# Designing an antibody against a clostridial DUF2007 domain-containing protein

Target sequence: MEWVKLASVRNDLEADLLGGLLDGEGIPVQKKYPRAGQYLKVFLGPVVEVEVWVPVARKEEARRVLEVFLDANPS

Starting antibody Fv: VH: QVQLQQSGSEMARPGASVKLPCKASGDISSRSWIHWVKQRHGHGPEWIGNIAPALSQTNYAEKFKNKVTLTVDRSSRTVYMHLSRLTSEDSAVYYCTRMGRRDYTHYWGQGTSLTVSS VL: DILMTQTPLSLPVSLGDQASISCRSSQNLLDFSGNYTLEWYLQRPGQSPKLLIYKASERASGVPDRFSGSGSGTDFTLKISRVEAEDLGIYYCFQTLGLIGTFGGGTKLEIK

Computed backbone of the complex, before any changes:
């Protein structure tokens, strides 16, 4: 299964909200922490940048979820 | 240009069910949550729930979760609010609205006036 | 569901007065981006509610600067520095934290 980055979000809580919407559509999700973000998460918790990844085969569905997420959760 | 199109009025008997349409523009249908709001004459608005037409997901206020079901027909870009077991308390104007927070441009349908009477 | 409590229920004023309306939520309305998910609406007779303030303190497009919003956490205030006739109607606070919305009970701004 090949994965692609859908979005970067500002913290772990935002990633979990987006991931919840993706899970509700049956889209598998992986969270990844950029190398600096992984280090900072150990010390700072949910304030570090989080990447949300989805299967390539589900990318277009996931983009629709992202658009709806942004409608309710502006930056 | 009309972004959310609702029927003007509907009538129903107690105990029946009704299905209220809200037709959305392509942009709203593909990118937004559509919210439903009830307002009885002489009362404040009540948030009922929402649906994102592009998704299969819905959210409901606790008060309405056993009264209302939201569905979508994507081919017609129409959201339906289903109301069951109608009583006189369900007589109200029902709005569908886009209350987006990305750009804070709000659209309101004209409202559907539902009258439940014997 | 988050409860929203508005006070007062009715606020009689003379034109030119300052008006102050309070809204309290049952839980903190800070979202994941650090913004308060609190909006203020005005509803005039026969109309749908119109957005005045978003993010607790930001004026919507076209809203006069005599309207100001403030507050944090669970306590929020809408102020009108000089009430004009067009400001009469019912004011509602509204929140949508976590994709579930709630309106406050309303405050009727009316002439003494």
């Amino acid at each position: 299964m090949e994965w692609v980055k859908l979005a970067s979000v500002r913290n772990d809580l935002e990633a979990d909200l987006l991931g919840g919407l993706l899970d509700g559509e049956g889209i598998p999700v992986q969270k990844k922490y950029p190398r600096a973000g992984q280090y900072l998460k150990v010390f700072l918790g949910p304030v570090v940048e989080v990447e949300v990844w989805v299967p390539v085969a589900r990318k277009e569905e996931a983009r629709r979820v992202l658009e709806v997420f942004l409608d309710a959760n502006p930056s | 240009q009309v972004q959310l199109q609702q029927s003007g009025s509907e009538m129903a008997r107690p105990g029946a069910s009704v299905k209220l349409p809200c037709k959305a523009s392509g942009d709203i249908s593909s990118r937004s949550w559509i919210h439903w709001v009830k307002q009885r004459h002489g009362h404040g608005p009540e948030w009922i729930g929402n649906i994102a037409p592009a998704l299969s997901q819905t959210n409901y206020a606790e008060k309405f979760k056993n009264k209302v079901t939201l569905t979508v027909d994507r081919s017609s870009r129409t959201v339906y609010m289903h109301l069951s077991r109608l009583t006189s308390e369900d007589s109200a104007v029902y709005y569908c609205t886009r209350m987006g927070r990305r750009d804070y441009t709000h659209y309101w349908g004209q409202g559907t006036s539902l009258t439940v009477s014997s | 569901d988050i409860l929203m409590t508005q006070t007062p229920l009715s606020l009689p004023v003379s034109l030119g007065d300052q008006a102050s309306i309070s809204c309290r939520s049952s839980q903190n309305l800070l979202d994941f981006s650090g913004n308060y998910t609190l909006e203020w609406y005005l509803q005039r007779p026969g109309q749908s509610p119109k957005l005045l303030i978003y993010k607790a303190s930001e004026r919507a497009s076209g809203v006069p600067d005599r309207f100001s919003g403030s507050g944090s956490g669970t306590d929020f205030t809408l102020k009108i520095s000089r009430v004009e006739a067009e400001d009469l109607g019912i004011y509602y606070c509204f929140q949508t934290l976590g994709l579930i919305g709630t309106f406050g009970g309303g405050t009727k701004l009316e002439i003494k």

Antibody residues are marked HC (heavy chain) or LC (light chain) and numbered sequentially along each chain. Unmarked residues belong to the target.

The site is largely helical, with hydrophobic Leu17, Leu21 and Val68 among acidic Glu14, Glu25, Glu67 and Asp71. Initially, HC Trp33 rests on Val68, HC arginines pair with Glu67 and Asp71, and LC Phe32 lies against Leu13, Glu14 and Leu17.

Every structure and binding outcome here is computed rather than measured. Each step mutates the parent sequence, meaning the best design so far, and is compared with it.

## Step 1

Q: What happens with tryptophan in place of HC Ala52, lysine in place of HC Ser56 and asparagine in place of LC Ser33?

A: Predicted affinity falls sharply. In the parent sequence, HC Ala52 sits against Val68, HC Ser56 hydrogen-bonds to Glu25, and LC Ser33 bonds to Glu14 and Pro74's backbone. The variant cannot be placed reliably. Tryptophan may crowd Val68, but the three effects are inseparable.

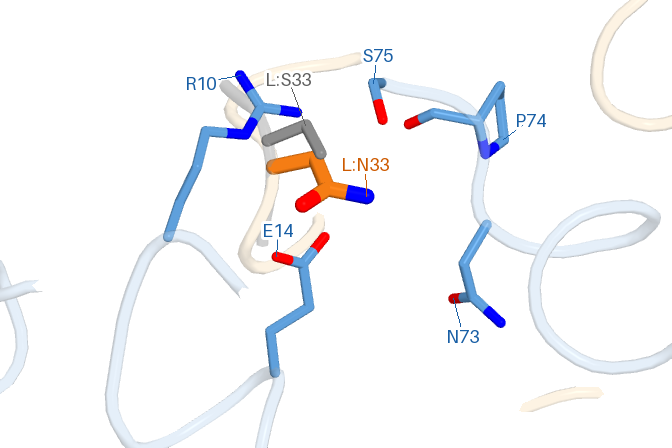
Asparagine (orange) in place of LC Ser33 (gray), overlaid on the parent pose near target Arg10, Glu14 and Pro74 (blue). In every panel, a dashed line is a polar contact in that particular model; the description keeps to bonds found in a majority of the models.

## Step 2

Q: What does threonine in place of HC Arg102 do?

A: It causes a large fall in predicted affinity. This CDR-H3 arginine forms a salt bridge and hydrogen bond with Glu67 and packs against Leu70 and Asp71. No dependable pose emerges for threonine, which probably lacks the necessary reach and charge.

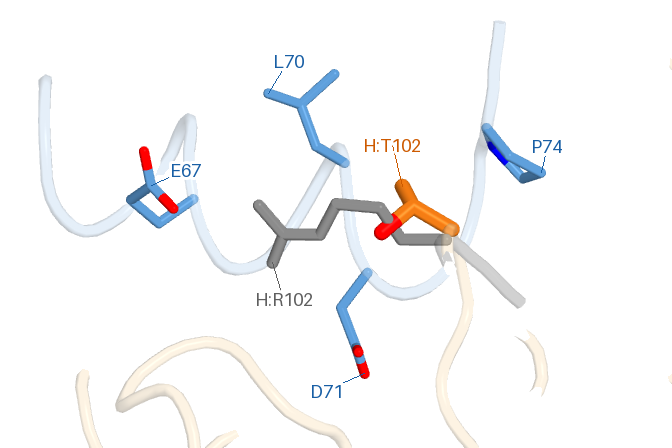
Threonine in place of HC Arg102, overlaid on the parent pose near Glu67, Leu70 and Asp71.

## Step 3

Q: How about lysine in place of HC Arg31, histidine in place of HC Ser32 and aspartate in place of LC Leu99?

A: Predicted affinity falls steeply. HC Arg31 pairs with Glu67, HC Ser32 grazes Asp71, and LC Leu99 brushes Leu21 and Ala72. The new contacts are uncertain. Aspartate may suit those nonpolar neighbours poorly, though any of the mutations could be responsible.

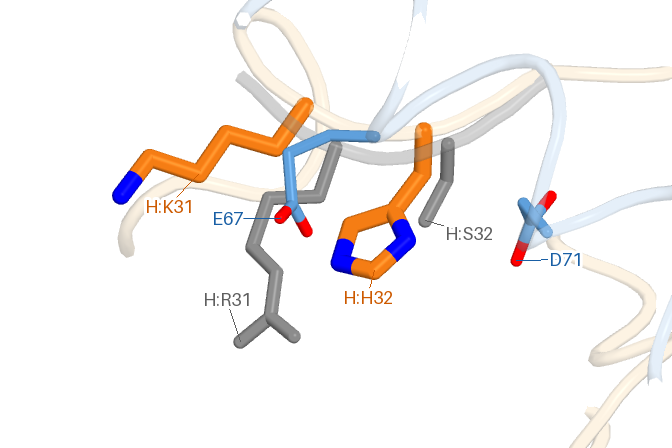
Lysine in place of HC Arg31 and histidine in place of HC Ser32, overlaid on the parent pose near Glu67 and Asp71.

## Step 4

Q: What follows from tyrosine in place of HC Gln57?

A: Predicted affinity falls. This CDR-H2 glutamine packs against and hydrogen-bonds to both Glu25 and Leu21, the latter through its backbone. The variant's position is uncertain; a rigid ring probably cannot reproduce the flexible amide's bonds.

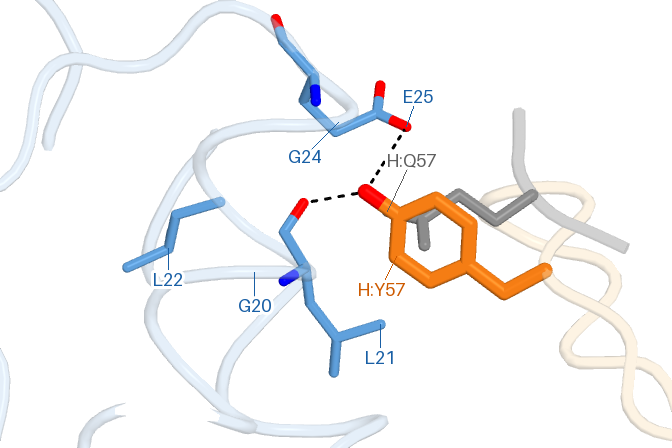
Tyrosine in place of HC Gln57, near Leu21 and Glu25.

## Step 5

Q: What about glycine in place of HC Ser30, glutamate in place of HC Ser32 and valine in place of HC Leu55?

A: Together they bring a fall in predicted affinity. The serines lightly touch Val68 and Asp71 respectively, while HC Leu55 packs against Glu25, Val65 and Val68. Without a reliable pose, repulsion from Asp71 and valine's shorter reach remain only possible explanations.

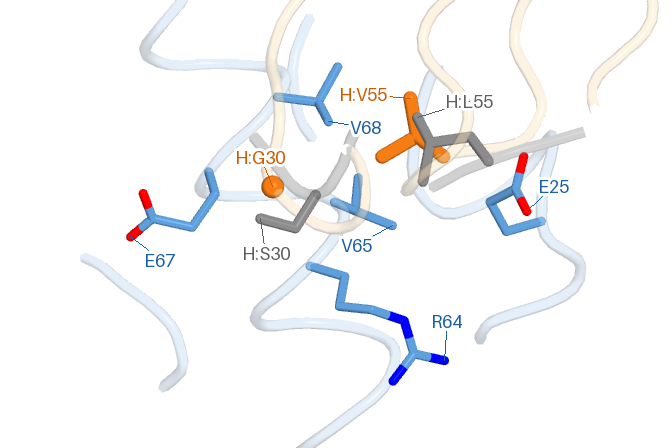
Valine in place of HC Leu55 and glycine in place of HC Ser30, overlaid on the parent pose near Glu25, Val65 and Val68.

## Step 6

Q: What is the effect of glycine in place of HC Tyr104?

A: Predicted affinity falls a long way. The tyrosine has no persistent target contact and the variant no trustworthy pose, so contacts cannot explain this. The ring may support CDR-H3's shape.

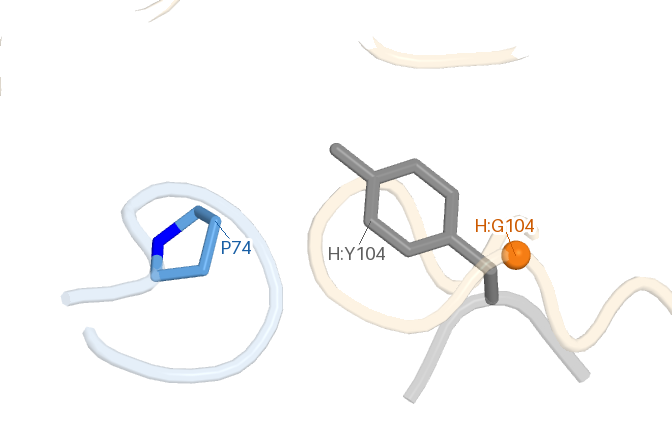
Glycine in place of HC Tyr104, overlaid on the parent pose near Pro74.

## Step 7

Q: What happens with lysine in place of HC Arg101?

A: Predicted affinity rises, and this becomes the parent sequence. Lysine keeps the backbone hydrogen bond with Asp71 and the packing on Pro74, but trades a bond to Ala72's backbone for packing against that residue. Elsewhere, LC Phe32 loses Leu17 and LC Ser33 loses its Pro74 bond. The slimmer side chain may fit better, though the contacts do not clearly explain the gain.

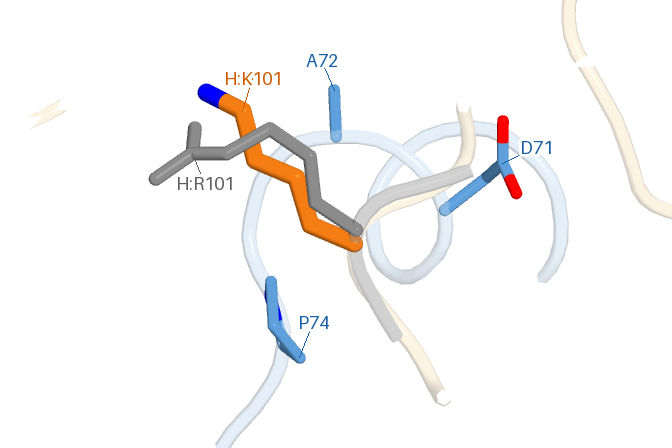
Lysine in place of HC Arg101, near Asp71, Ala72 and Pro74.

## Step 8

Q: How does tyrosine in place of HC Leu55 fare?

A: The fall in predicted affinity is large. Leucine nestles against Glu25, Val65 and Val68, whereas the variant has no convincing pose. This spot may be too tight for an aromatic ring.

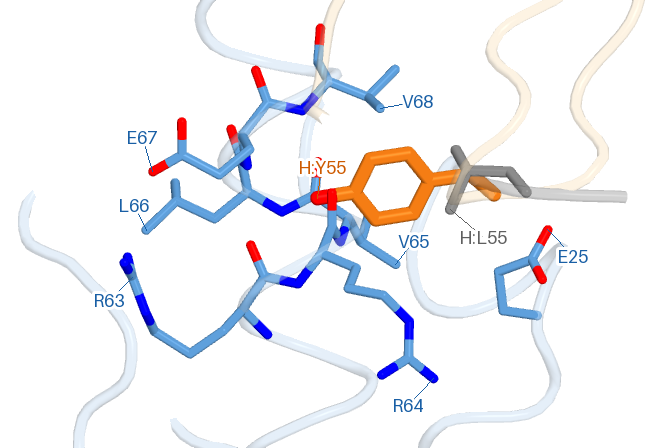
Tyrosine in place of HC Leu55, overlaid on the parent pose near Glu25, Val65 and Val68.

## Step 9

Q: What does tyrosine in place of LC Ser33 do?

A: Predicted affinity falls. This CDR-L1 serine now hydrogen-bonds to Arg10 and Glu14 and packs against Arg10. Tyrosine adds packing on Glu14 and Pro74 and keeps the Glu14 bond, but loses the Arg10 bond. Extra bulk apparently does not pay at this polar spot.

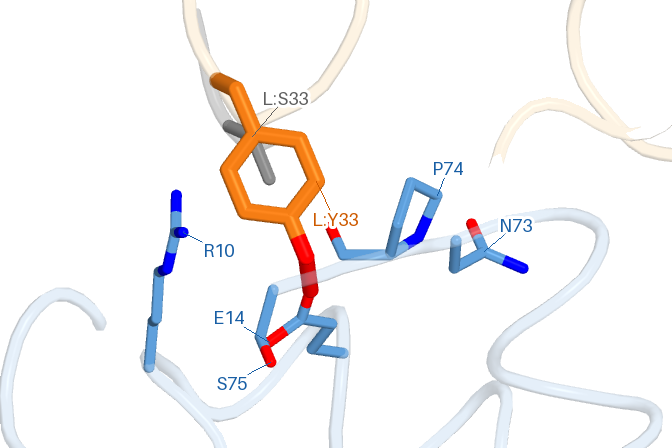
Tyrosine in place of LC Ser33, near Arg10, Glu14 and Pro74.

## Step 10

Q: What follows from isoleucine in place of HC Leu55?

A: Predicted affinity rises, so isoleucine is carried forward. It retains Glu25, Val65 and Val68 and also reaches Arg64. HC Gln57 gains packing on Glu25 and LC Phe32 regains Leu17, although HC Arg98 loses its Asp71 salt bridge. The same size with different branching seems to fit these helices better.

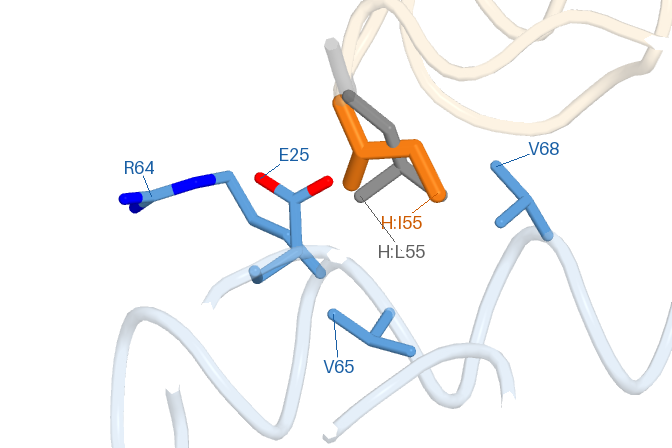
Isoleucine in place of HC Leu55, near Glu25, Arg64, Val65 and Val68.

## Step 11

Q: How about glycine in place of HC Ala52?

A: Predicted affinity falls sharply. Alanine's methyl group rests on Val68, and the variant cannot be positioned with confidence. Removing it may leave a gap or loosen CDR-H2.

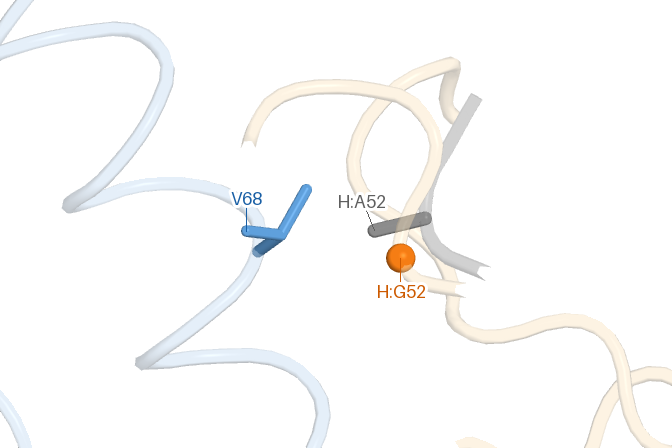
Glycine in place of HC Ala52, overlaid on the parent pose near Val68.

## Step 12

Q: What happens with glycine in place of LC Ser33, phenylalanine in place of LC Gly98 and serine in place of LC Ile100?

A: Predicted affinity rises, and all three join the parent sequence. LC Gly33 gives up hydrogen bonds to Arg10 and Glu14, merely grazing Arg10. In CDR-L3, LC Phe98 packs against Leu17, where glycine only brushed Ala72. LC position 100 makes no lasting contact either way.

HC Lys101 gains a bond to Ala72's backbone, and LC Phe32 gains packing on Asn73 but loses a bond to Asn11. Packing is lost between HC Ile55 and Arg64, and between HC Gln57 and Glu25. Covering hydrophobic Leu17 plausibly helps, but no mutation can be credited alone.

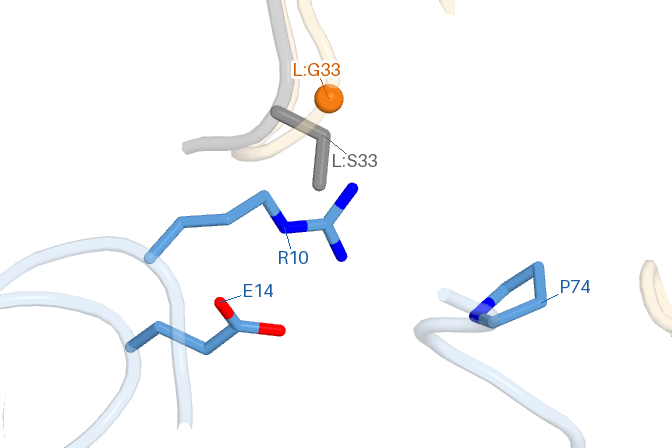
Glycine in place of LC Ser33, near Arg10, Glu14 and Pro74.

## Step 13

Q: What about glycine in place of HC Ser56, asparagine in place of HC His106 and glutamine in place of LC Leu99?

A: Predicted affinity holds about level, so the parent sequence stays. By now neither HC position contacts the target consistently, with either side chain. LC Gln99 packs against Ala72, replacing leucine's faint contacts with Leu17, Leu21, Ala72 and Asn73. HC Ile55 regains Arg64.

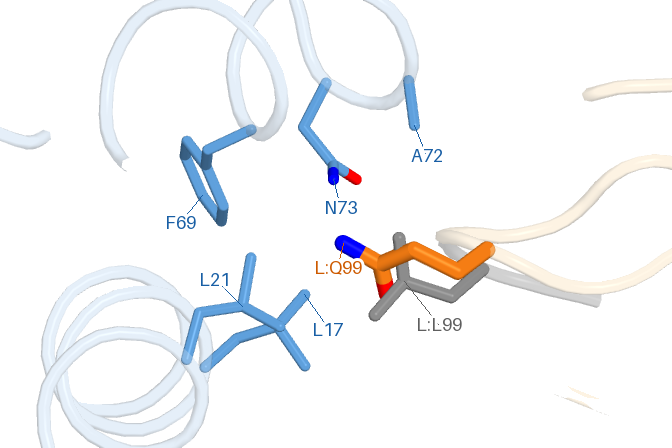
Glutamine in place of LC Leu99, near Leu17, Leu21 and Ala72.

## Step 14

Q: What does glutamine in place of LC Leu99 do alone?

A: Predicted affinity is essentially unchanged, and the mutation is not kept. Glutamine again trades light contacts for packing on Ala72, and HC Ile55 again reaches Arg64. This suggests that the position tolerates a neutral polar residue and that step 13's HC mutations together matter little.

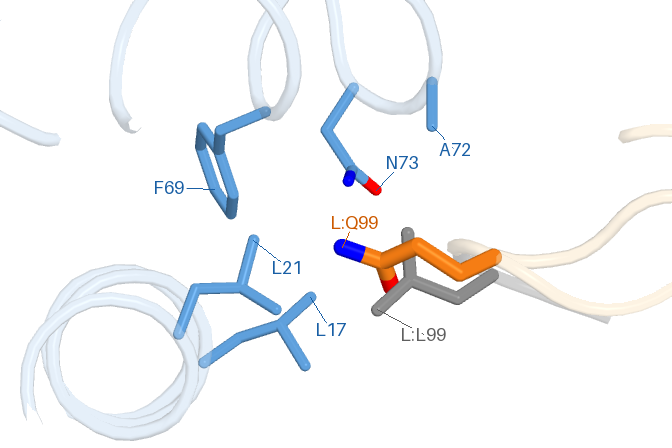
Glutamine in place of LC Leu99, near Leu21, Ala72 and Asn73.

## Step 15

Q: What is the effect of asparagine in place of HC Gly100?

A: Predicted affinity falls. Glycine just touches Asp71, while asparagine makes no stable target contact. So small a loss explains little; CDR-H3 may need glycine's backbone freedom.

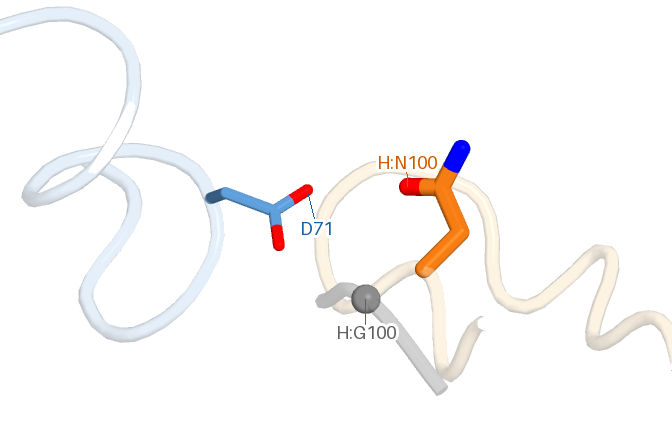
Asparagine in place of HC Gly100, near Asp71.

## The final design

The best design comes from step 12 and carries HC Ile55, HC Lys101, LC Gly33, LC Phe98 and LC Ser100. Its predicted affinity is far above the start's, and its interface is confidently modelled.

Final sequence: VH: QVQLQQSGSEMARPGASVKLPCKASGDISSRSWIHWVKQRHGHGPEWIGNIAPAISQTNYAEKFKNKVTLTVDRSSRTVYMHLSRLTSEDSAVYYCTRMGKRDYTHYWGQGTSLTVSS VL: DILMTQTPLSLPVSLGDQASISCRSSQNLLDFGGNYTLEWYLQRPGQSPKLLIYKASERASGVPDRFSGSGSGTDFTLKISRVEAEDLGIYYCFQTLFLSGTFGGGTKLEIK

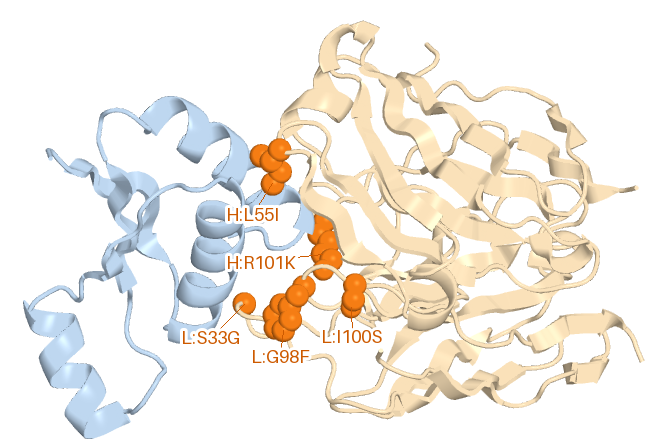
The final complex, with the target pale blue, the antibody pale orange and side chains that differ from the start as orange spheres.

## What this target wants

The predictions favor long, positive side chains facing Glu67 and Asp71. HC Arg102 bridges both, and HC Arg31 also pairs with Glu67. Beside Ala72 and Pro74, lysine is preferred to arginine at HC 101.

Around Val68 they favor closely fitted hydrophobic groups: HC Trp33, small HC Ala52 and branched HC Ile55. HC Gln57 supplies hydrogen bonds to Leu21 and Glu25. Aromatic LC Phe32 and LC Phe98 cover Leu17, although the latter is tested only in combination.

The predictions argue against tyrosine at HC 55, HC 57 or LC 33, threonine at HC 102, and glycine at HC 52. They also favor keeping HC Gly100 and HC Tyr104, which may shape CDR-H3 despite making little or no target contact.